The surface that the binder covered ran from the target's N-terminal loop along a helix and onto nearby strands, and it mixed aromatic side chains with acidic ones. The target was a DUF5678 domain-containing protein from bacterial candidate phyla, or possibly one domain of it, and the binder was a 117-residue nanobody.

Target sequence: MAVEKRFFEDMEWAEQHHDELLRKYGIRWIAIYNKQVVADGPSISKVEEKARAKTGKKHIPVYFLESGSNIYAG

Starting nanobody: QVQLVESGGGLVQAGGSLRLSCAASGITVSSDLMAWYRQDPGKQRALVARIFPRRIQQYDDSVKGRFTISRDNAKNTVHLQMNSLKPEDTAVYYCNALDYKSLMAYWGQGTQVTVSS

Folding the sequences together gives this model.
Amino acid sequence: MAVEKRFFEDMEWAEQHHDELLRKYGIRWIAIYNKQVVADGPSISKVEEKARAKTGKKHIPVYFLESGSNIYAG
Amino acid sequence: QVQLVESGGGLVQAGGSLRLSCAASGITVSSDLMAWYRQDPGKQRALVARIFPRRIQQYDDSVKGRFTISRDNAKNTVHLQMNSLKPEDTAVYYCNALDYKSLMAYWGQGTQVTVSS
């Protein structure tokens, strides 16, 4: 199944900006659309609901702002 | 051409453990966004765990501290270690790959996990 390029770009953007986003939003799930956070909250399902309502898009990437660093991050 | 083959499901008593494996061919697990999803009867698939190419791991709140997603790059395989299993973990579990090169989503056939009380 084909996936929109924006989905991949937004996921990569979230990964690259993890520390900055963690400082801004705290430990939580976020939804990303066009390299912007459009929803945040305590669970995947709630964040997905908010993101769908705001954007009208079915497949919005969600990303967890974890407090620790991955030791093996490249 | 791309294949994801899950294994390791089965019947286990509550409190037990299972290790799911997803053997991949046609893609490189270290370069893709790999995930495990679950599906309950009549529902859409729900994210359980995800691992990024840079090894950042993400978990649904219901499984944090109990499940661990990992990669074995040498075997081109992704695993889900499932500990402290509960009856509510009963579902079909699917391996998923989102491939950055092809911009495609790939799915395995699923493996049944059944946790008895």
């Amino acid at each position: 199944m084909a996936v929109e390029k924006r989905f991949f770009e937004d996921m990569e953007w979230a990964e690259q900006h993890h520390d900055e986003l963690l400082r801004k939003y705290g430990i939580r799930w976020i939804a990303i659309y066009n390299k912007q956070v459009v929803a945040d909250g305590p669970s995947i399902s709630k964040v997905e609901e908010k993101a769908r309502a705001k954007t009208g898009k079915k497949h919005i990437p969600v990303y967890f702002l974890e407090s620790g660093s991955n030791i093996y991050a490249g | 051409q791309v294949q994801l083959v899950e294994s390791g499901g089965g019947l286990v008593q509550a409190g037990g453990s299972l290790r799911l494996s997803c053997a991949a061919s046609g893609i490189t697990v270290s370069s893709d966004l790999m995930a495990w999803y679950r599906q309950d009867p009549g529902k859409q698939r729900a994210l359980v765990a995800r691992i990024f190419p840079r090894r950042i791991q993400q978990y649904d709140d219901s499984v944090k501290g109990r499940f661990t997603i990992s990669r074995d790059n040498a075997k081109n395989t992704v695993h889900l270690q499932m500990n402290s299993l509960k009856p509510e973990d009963t579902a079909v579990y699917y391996c998923n790959a989102l491939d950055y090169k092809s911009l495609m989503a790939y799915w395995g056939q699923g493996t049944q996990v059944t946790v008895s009380s």

All structures and binding effects described here were computed, and none was measured. Residues are numbered sequentially along each chain, not by an antibody scheme. Every substitution was made in the binder, on the best design so far.

## Design 1: CDR2

With p.Phe52Thr and p.Gln58Trp, the nanobody ranked lower than the starting design, and neither substitution was kept. One position lost an aromatic ring while the other gained one. Neither this design nor the start could be placed reliably on the target, so contacts could not explain the result.

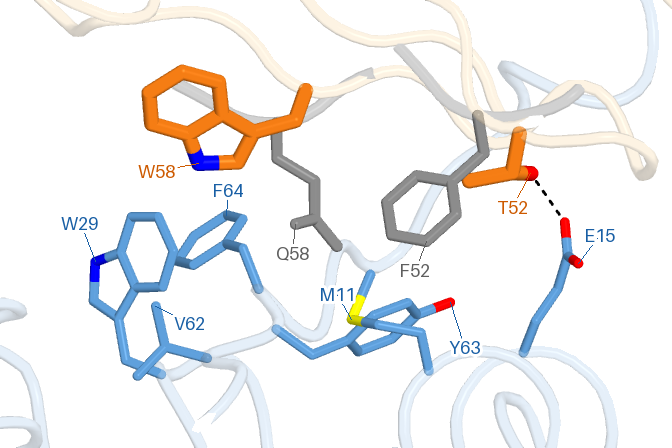
Binder p.Gln58Trp and p.Phe52Thr, with old side chains in gray, new ones in orange, and target residues including Met11, Trp29, Tyr63 and Phe64 in blue. The close-ups each come from a single predicted structure, whose polar contacts are dashed; the description keeps to bonds found in a majority of the models.

## Design 2: CDR1 and CDR3

The pair p.Leu33His and p.Met104Asn made a poorer predicted binder than the start and was dropped. Both replaced a hydrophobic side chain with a more polar one, but the binding geometry remained uncertain and offered no explanation.

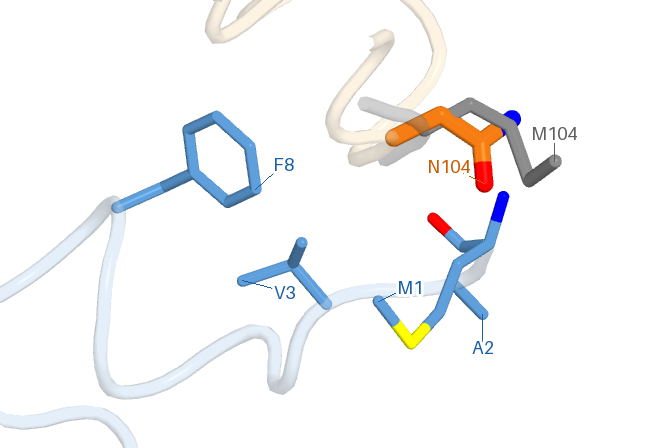
Binder p.Met104Asn with target Met1, Ala2, Val3 and Phe8.

## Design 3: CDR2 and CDR3

With p.Ile56Asn and p.Tyr100Lys, predicted affinity rose, and this became the best design so far. Unlike the start, it had a well-defined position on the target. Binder Lys100 lay against target Phe8 and formed a salt bridge with Glu12, while binder Asn56 only grazed target Glu15 and Tyr63. Lysine plausibly suited this spot by offering a hydrocarbon stem to the ring and a positive tip to the acid, although neither substitution was tested alone.

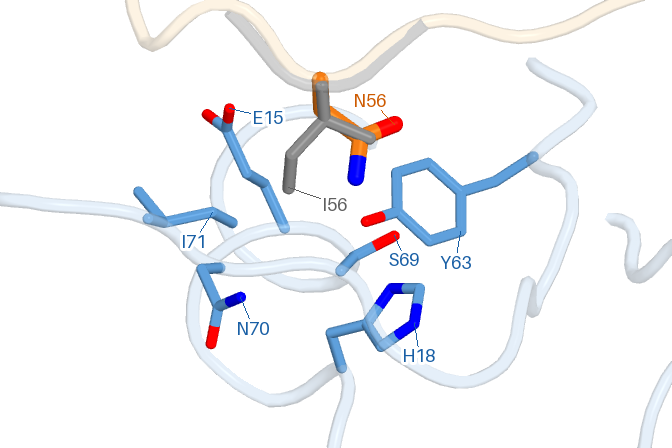
Binder p.Ile56Asn with target Glu15, His18, Tyr63 and Asn70.

## Design 4: CDR2 and CDR3

Adding p.Gln58Trp, p.Leu98Ile and p.Met104Asn gave a large predicted gain, and all three were carried forward. The nanobody shifted on the target. Its Gln58 had rested on target Tyr63, whereas Trp58 lay against target Trp29 and Phe64. Binder Ile98 kept leucine's contacts with target Phe7 and Phe8 and also reached Met1 and Val3. Binder Asn104 merely brushed target Met1 and Ala2, where methionine had packed.

Elsewhere, binder Leu33 gained contact with target Phe7, and binder Phe52 left target Glu15 for Trp29 and Phe64. Broader hydrophobic packing was a likely reason for the gain, though no single substitution could be credited. Trp58 and Asn104 had each appeared in a disfavored design, so the accompanying changes mattered.

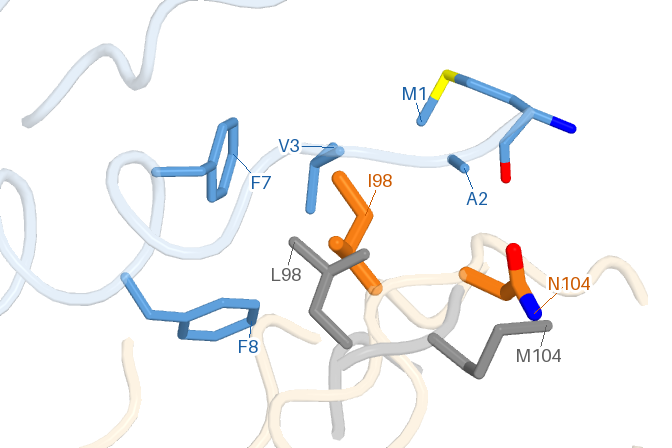
Binder p.Leu98Ile and p.Met104Asn with target Met1, Ala2, Val3, Phe7 and Phe8.

## Design 5: CDR2 and CDR3

The combination of p.Trp58Tyr, p.Asp99Trp and p.Leu103Tyr ranked far lower than design 4, which remained the best design so far. No dependable complex emerged. Previously, binder Leu103 had made a main-chain hydrogen bond with target Val3 and nestled among Val3, Glu4, Lys5 and Phe8, while binder Asp99 had hardly reached Phe8. Added bulk here, or a smaller ring facing target Trp29 and Phe64, may have spoiled the fit.

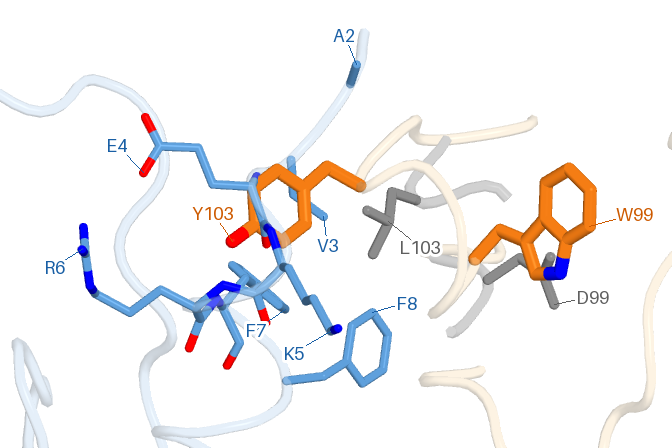
Binder p.Leu103Tyr and p.Asp99Trp, overlaid on the earlier design's pose, with target residues Ala2 through Phe8.

## Design 6: CDR1 and CDR3

Together, p.Leu33Tyr and p.Leu103Ile were strongly disfavored by the calculation and were not kept. Binder Ile103 retained leucine's contacts. Binder Tyr33 still touched target Met11, but traded Phe7 for Phe8 and hydrogen-bonded to Glu15. Binder Phe52 lost target Trp29 and Phe64, and binder Pro53 lost target Met11. New hydrogen bonds, including those from binder Asn104 to the backbone of target Met1 and Ala2, apparently did not repay the lost packing.

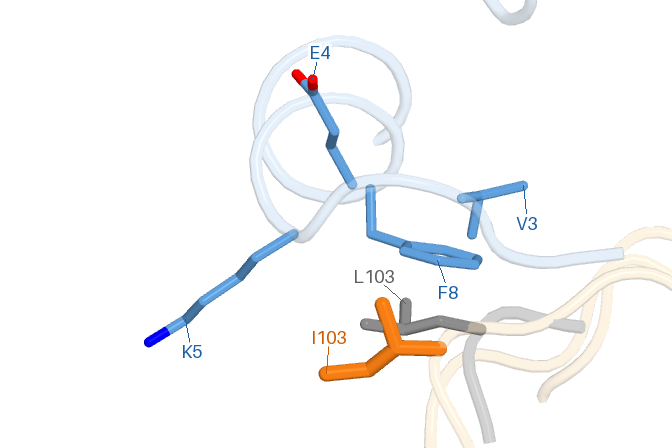
Binder p.Leu103Ile with target Val3, Glu4, Lys5 and Phe8.

## Design 7: CDR2 and CDR3

With p.Phe52Ile and p.Lys100Ile, predicted affinity fell steeply, so design 4 stood. The variant's placement was unresolved. Binder Phe52 had contacted target Met11, Trp29, Tyr63 and Phe64, a patch that a shorter, branched side chain might not span. Isoleucine at position 100 also could not replace the salt bridge to target Glu12. Either change could have been responsible.

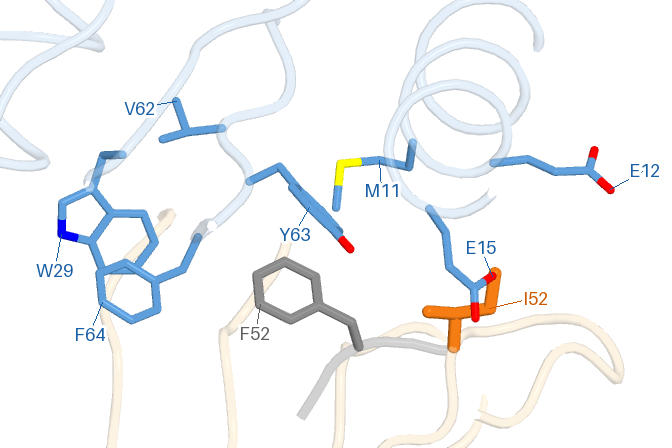
Binder p.Phe52Ile with target Met11, Trp29, Tyr63 and Phe64.

## Design 8: CDR2

The set p.Phe52Thr, p.Pro53Ile and p.Asn56Arg produced a large predicted loss and was discarded. In a shifted complex, binder Thr52 hydrogen-bonded to target Glu15 instead of covering the aromatic patch. Binder Ile53 found no lasting partner, whereas proline had touched target Met11 and Glu15. Binder Arg56 formed a salt bridge with target Glu66 but gave up asparagine's hydrogen bonds to Tyr63 and the Phe64 backbone. CDR3 also lost packing against target Met1 and Glu4, and the new polar contacts seemed a poor exchange.

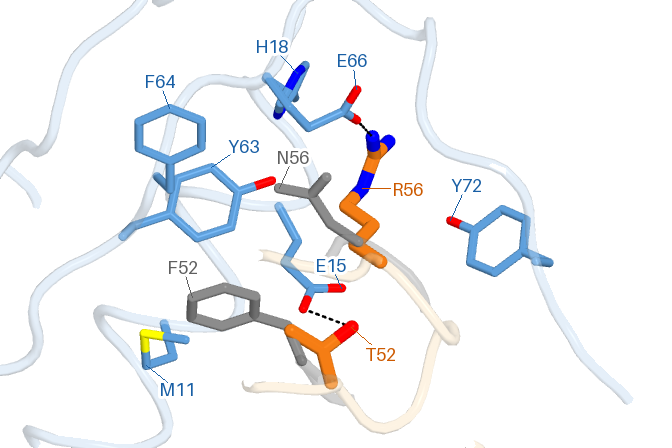
Binder p.Asn56Arg and p.Phe52Thr with target Glu15, His18, Tyr63, Phe64 and Glu66.

## Design 9: CDR1 and CDR2

Introducing p.Ser31Gly and p.Gln57Thr made a better predicted binder, which replaced design 4 as the best design so far. Both positions were peripheral. Binder Gly31, like serine, only skimmed target Phe8, and position 57 exchanged faint contact with target Phe64 and Glu66 for faint contact with Asn70. These contacts did not explain the gain. The backbone of binder Arg55, however, acquired a hydrogen bond to target Glu15, suggesting that CDR2 had settled differently.

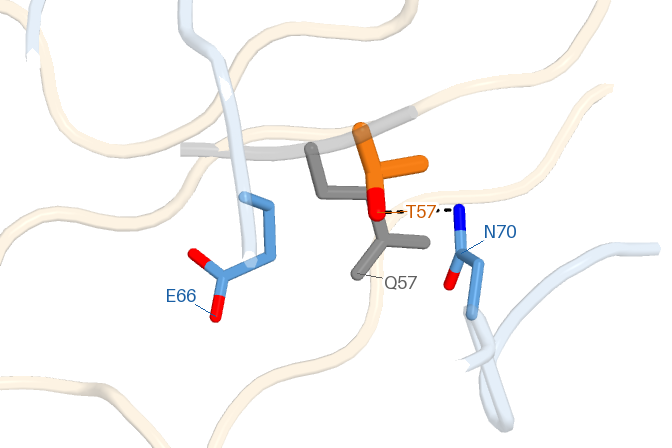
Binder p.Gln57Thr with target Glu66 and Asn70.

## Design 10: CDR1 and CDR3

The design carrying p.Gly31Ser and p.Lys100His ranked lower than design 9 and was set aside. Binder His100 still lay against target Phe8 but lacked the salt bridge to Glu12, as expected for a mostly neutral side chain. Position 31 stayed marginal, and the bond from the binder's Arg55 backbone to target Glu15 disappeared. Either missing interaction could have contributed.

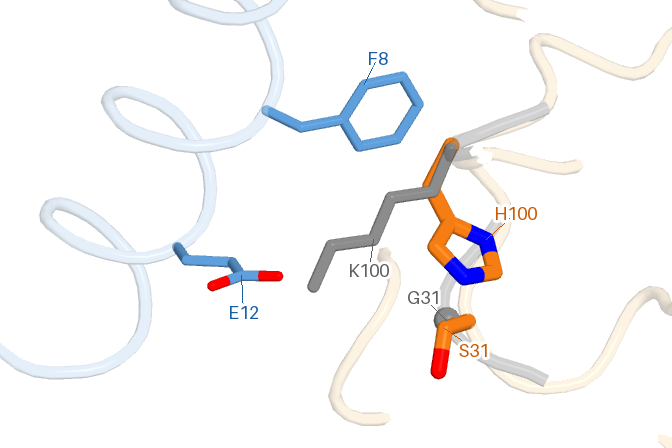
Binder p.Lys100His and p.Gly31Ser with target Phe8 and Glu12.

## Design 11: CDR2 and CDR3

Combining p.Asn56Ser with p.Ile98Lys gave a far poorer predicted binder, and neither was retained. No trustworthy arrangement was found. In design 9, binder Asn56 had hydrogen-bonded to target His18 and Tyr63 and, through its backbone, to Glu15. Serine may have been too short to keep this network. Lysine at position 98 would also have put a charge among target Met1, Val3, Phe7 and Phe8, where isoleucine had fitted.

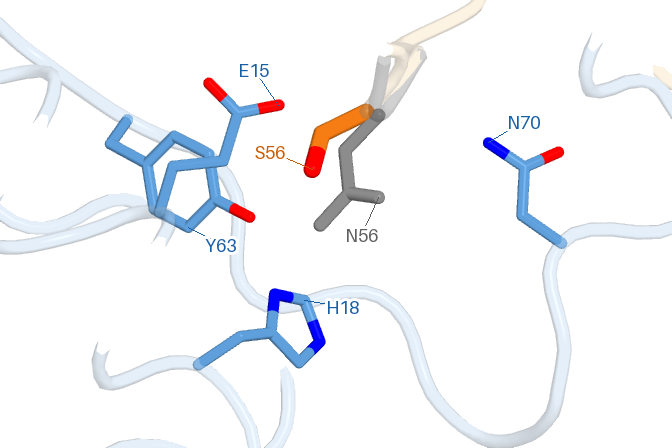
Binder p.Asn56Ser, overlaid on the earlier design's pose, with target Glu15, His18, Tyr63 and Asn70.

## Design 12: CDR2 and CDR3

With p.Arg54Asn and p.Lys100Leu, the nanobody ranked far lower, leaving design 9 in place. Its position on the target became uncertain. Binder Arg54 had lain against target Glu15 and bonded to it through the backbone, while binder Lys100 had paired with target Glu12. Removing both positive charges beside this acidic stretch of helix was a plausible cause.

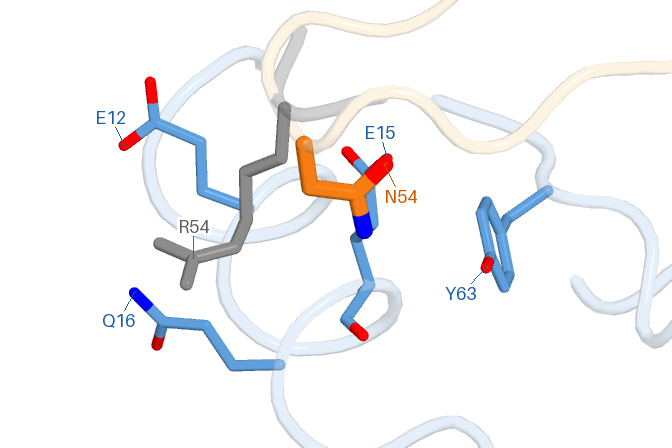
Binder p.Arg54Asn, overlaid on the earlier design's pose, with target Glu12, Glu15, Gln16 and Tyr63.

## Design 13: CDR2

The substitutions p.Phe52Thr and p.Trp58Glu caused a large predicted loss and were dropped. The complex could not be modelled with confidence. In design 9, binder Phe52 had covered target Met11, Trp29 and Tyr63, and binder Trp58 had covered target Trp29 and Phe64. A small polar residue and an acid were probably poor replacements against this largely nonpolar surface.

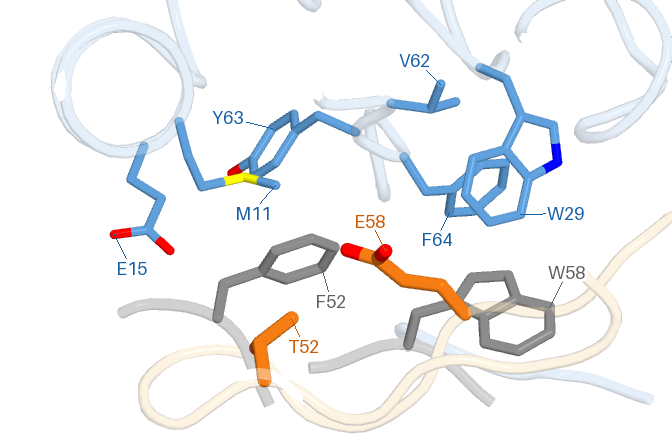
Binder p.Phe52Thr and p.Trp58Glu with target Met11, Trp29, Tyr63 and Phe64.

## Design 14: CDR2

Pairing p.Pro53Leu with p.Trp58Asp was heavily disfavored by the calculation, and design 9 was retained. No clear binding mode remained. Binder Pro53 had fitted against target Phe8, Met11 and Glu12, and its rigid ring may have shaped the loop. Aspartate at position 58 offered a charge where target Trp29 and Phe64 had met a broad ring. The two effects could not be separated.

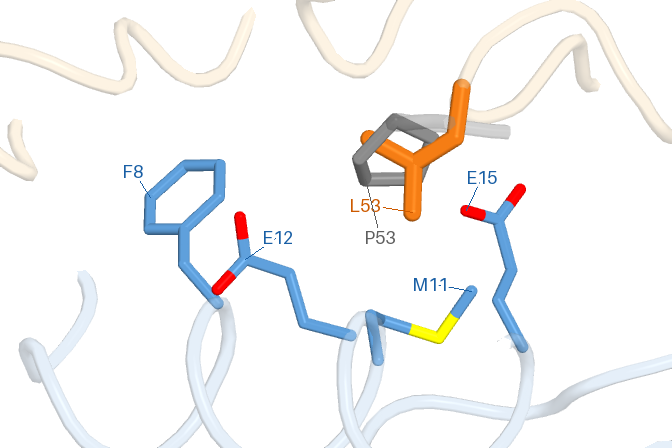
Binder p.Pro53Leu with target Phe8, Met11, Glu12 and Glu15.

## Design 15: CDR2

With p.Phe52Thr and p.Pro53Leu, predicted affinity fell sharply, and the pair was discarded. As in design 8, binder Thr52 left the aromatic patch for a hydrogen bond with target Glu15, and proline's replacement made no stable contact. Binder Leu33 also lost target Phe7 and Met11, and binder Arg54 lost its backbone bond to Glu15. The disruption thus appeared to spread beyond the substituted positions, even with Trp58 present.

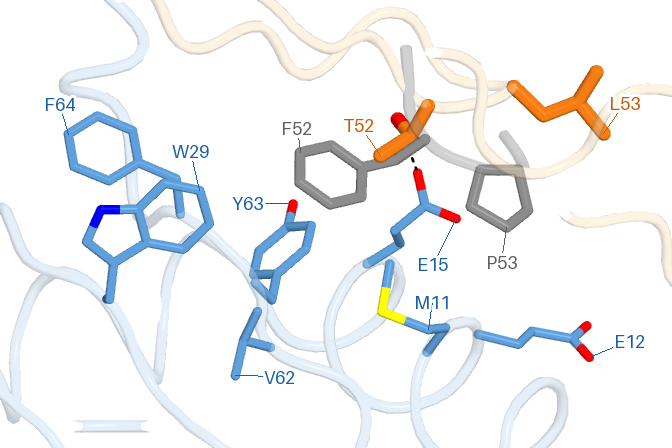
Binder p.Phe52Thr and p.Pro53Leu with target Met11, Glu12, Glu15, Trp29 and Tyr63.

## Design 16: CDR2

The trio p.Arg50Lys, p.Pro53Ala and p.Arg54His ranked far lower than design 9 and was not adopted. Binder position 50 had little contact before or after. Binder Ala53 gained a backbone hydrogen bond to target Glu15 but lost proline's packing along the helix. Binder His54 still touched Glu15, yet the backbone bonds to it from positions 54 and 55 were gone. This suggested that the loop's precise shape mattered.

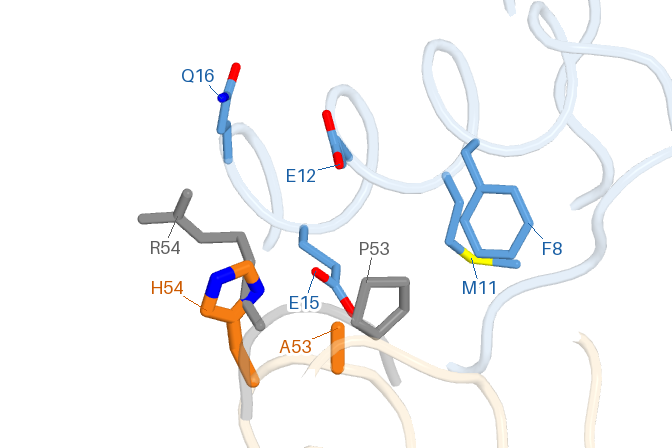
Binder p.Arg54His and p.Pro53Ala with target Phe8, Met11, Glu12, Glu15 and Gln16.

## Design 17: CDR2

Introducing p.Phe52Gln, p.Arg54Phe and p.Thr57Ser made a much poorer predicted binder, so none was kept. Binder Gln52 held target Tyr63 but lost Met11 and Trp29. Binder Phe54 lay against target Glu12 and Glu15 without arginine's backbone bond, and binder Ser57 had no persistent contact. Binder Leu33 and Pro53 also lost Met11, while binder Arg55 traded its backbone bond for packing against target Glu15 and His18. Uncovering Met11 and loosening the bonds to Glu15 probably both contributed.

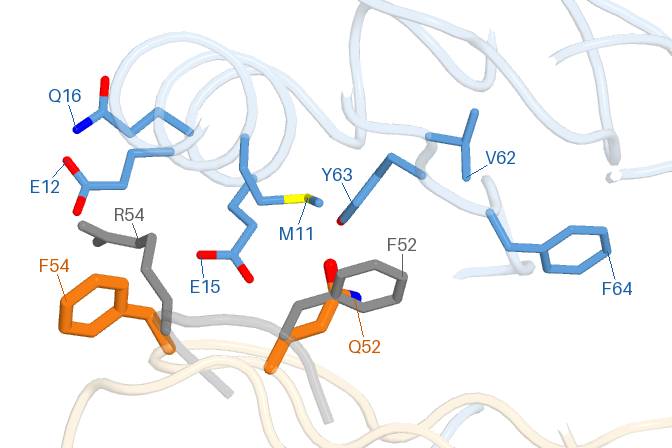
Binder p.Phe52Gln and p.Arg54Phe with target Met11, Glu12, Glu15 and Tyr63.

## Design 18: CDR2

Together, p.Arg54His and p.Trp58Met gave a large predicted loss against design 9 and were not carried forward. The variant had no reliable placement. Methionine, although hydrophobic, lacked the flat ring that had met target Trp29 and Phe64, and histidine removed most of the positive charge beside target Glu15. Either could have accounted for the loss.

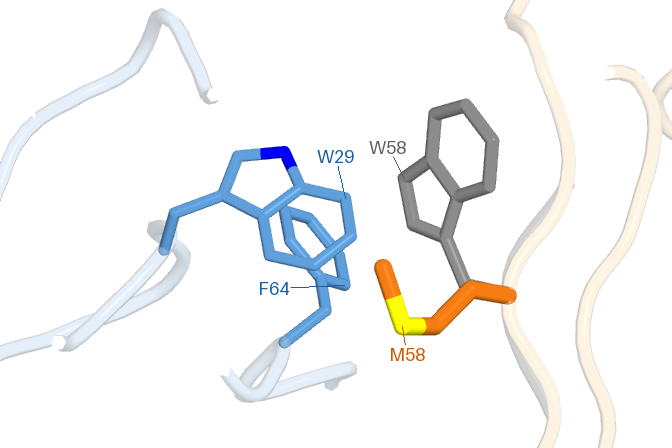
Binder p.Trp58Met, overlaid on the earlier design's pose, with target Trp29 and Phe64.

## Overall result

Design 9 was the best overall and a far better predicted binder than the start, with a confidently modelled interface. It carried p.Ser31Gly, p.Ile56Asn, p.Gln57Thr, p.Gln58Trp, p.Leu98Ile, p.Tyr100Lys and p.Met104Asn.

Final nanobody: QVQLVESGGGLVQAGGSLRLSCAASGITVSGDLMAWYRQDPGKQRALVARIFPRRNTWYDDSVKGRFTISRDNAKNTVHLQMNSLKPEDTAVYYCNAIDKKSLNAYWGQGTQVTVSS

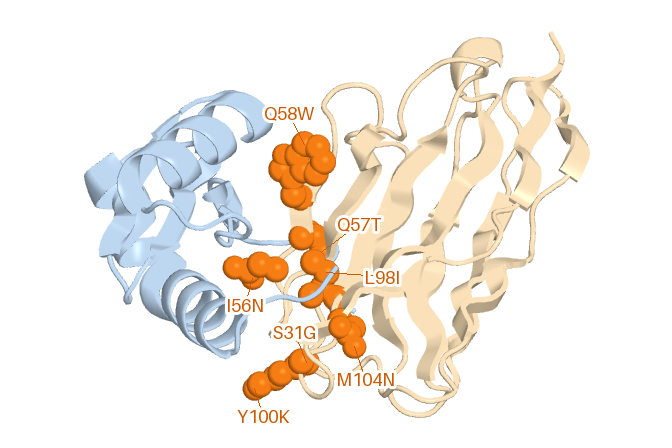
The whole final complex, with the target in pale blue, the binder in pale orange, and side chains that differ from the start as orange spheres.

## What the predictions favored

Because substitutions always came in groups, preferences at single positions are inferences. In CDR2, the predictions favored large aromatic side chains, Phe52 and Trp58, over target Met11, Trp29, Tyr63 and Phe64. They also favored Pro53 against the target helix, Arg54 beside its acidic face, and a loop presenting the backbone of residues 54 to 56 to target Glu15, with binder Asn56 hydrogen-bonding to target His18 and Tyr63.

In the other loops they favored aliphatic residues, Leu33, Ile98 and Leu103, around target Val3, Phe7, Phe8 and Met11, and a long, positive Lys100 reaching across target Phe8 to Glu12. Main-chain hydrogen bonds from binder Leu103 and Ala105 to target Val3 and Met1 held the N-terminal loop.

The calculation disfavored every design that removed the ring at binder position 52, replaced Pro53, Arg54, Trp58 or Lys100, put a charge at 98, or placed tyrosine at 33 or 103. Trading hydrophobic packing for new hydrogen bonds or a salt bridge repeatedly came with lower predicted affinity.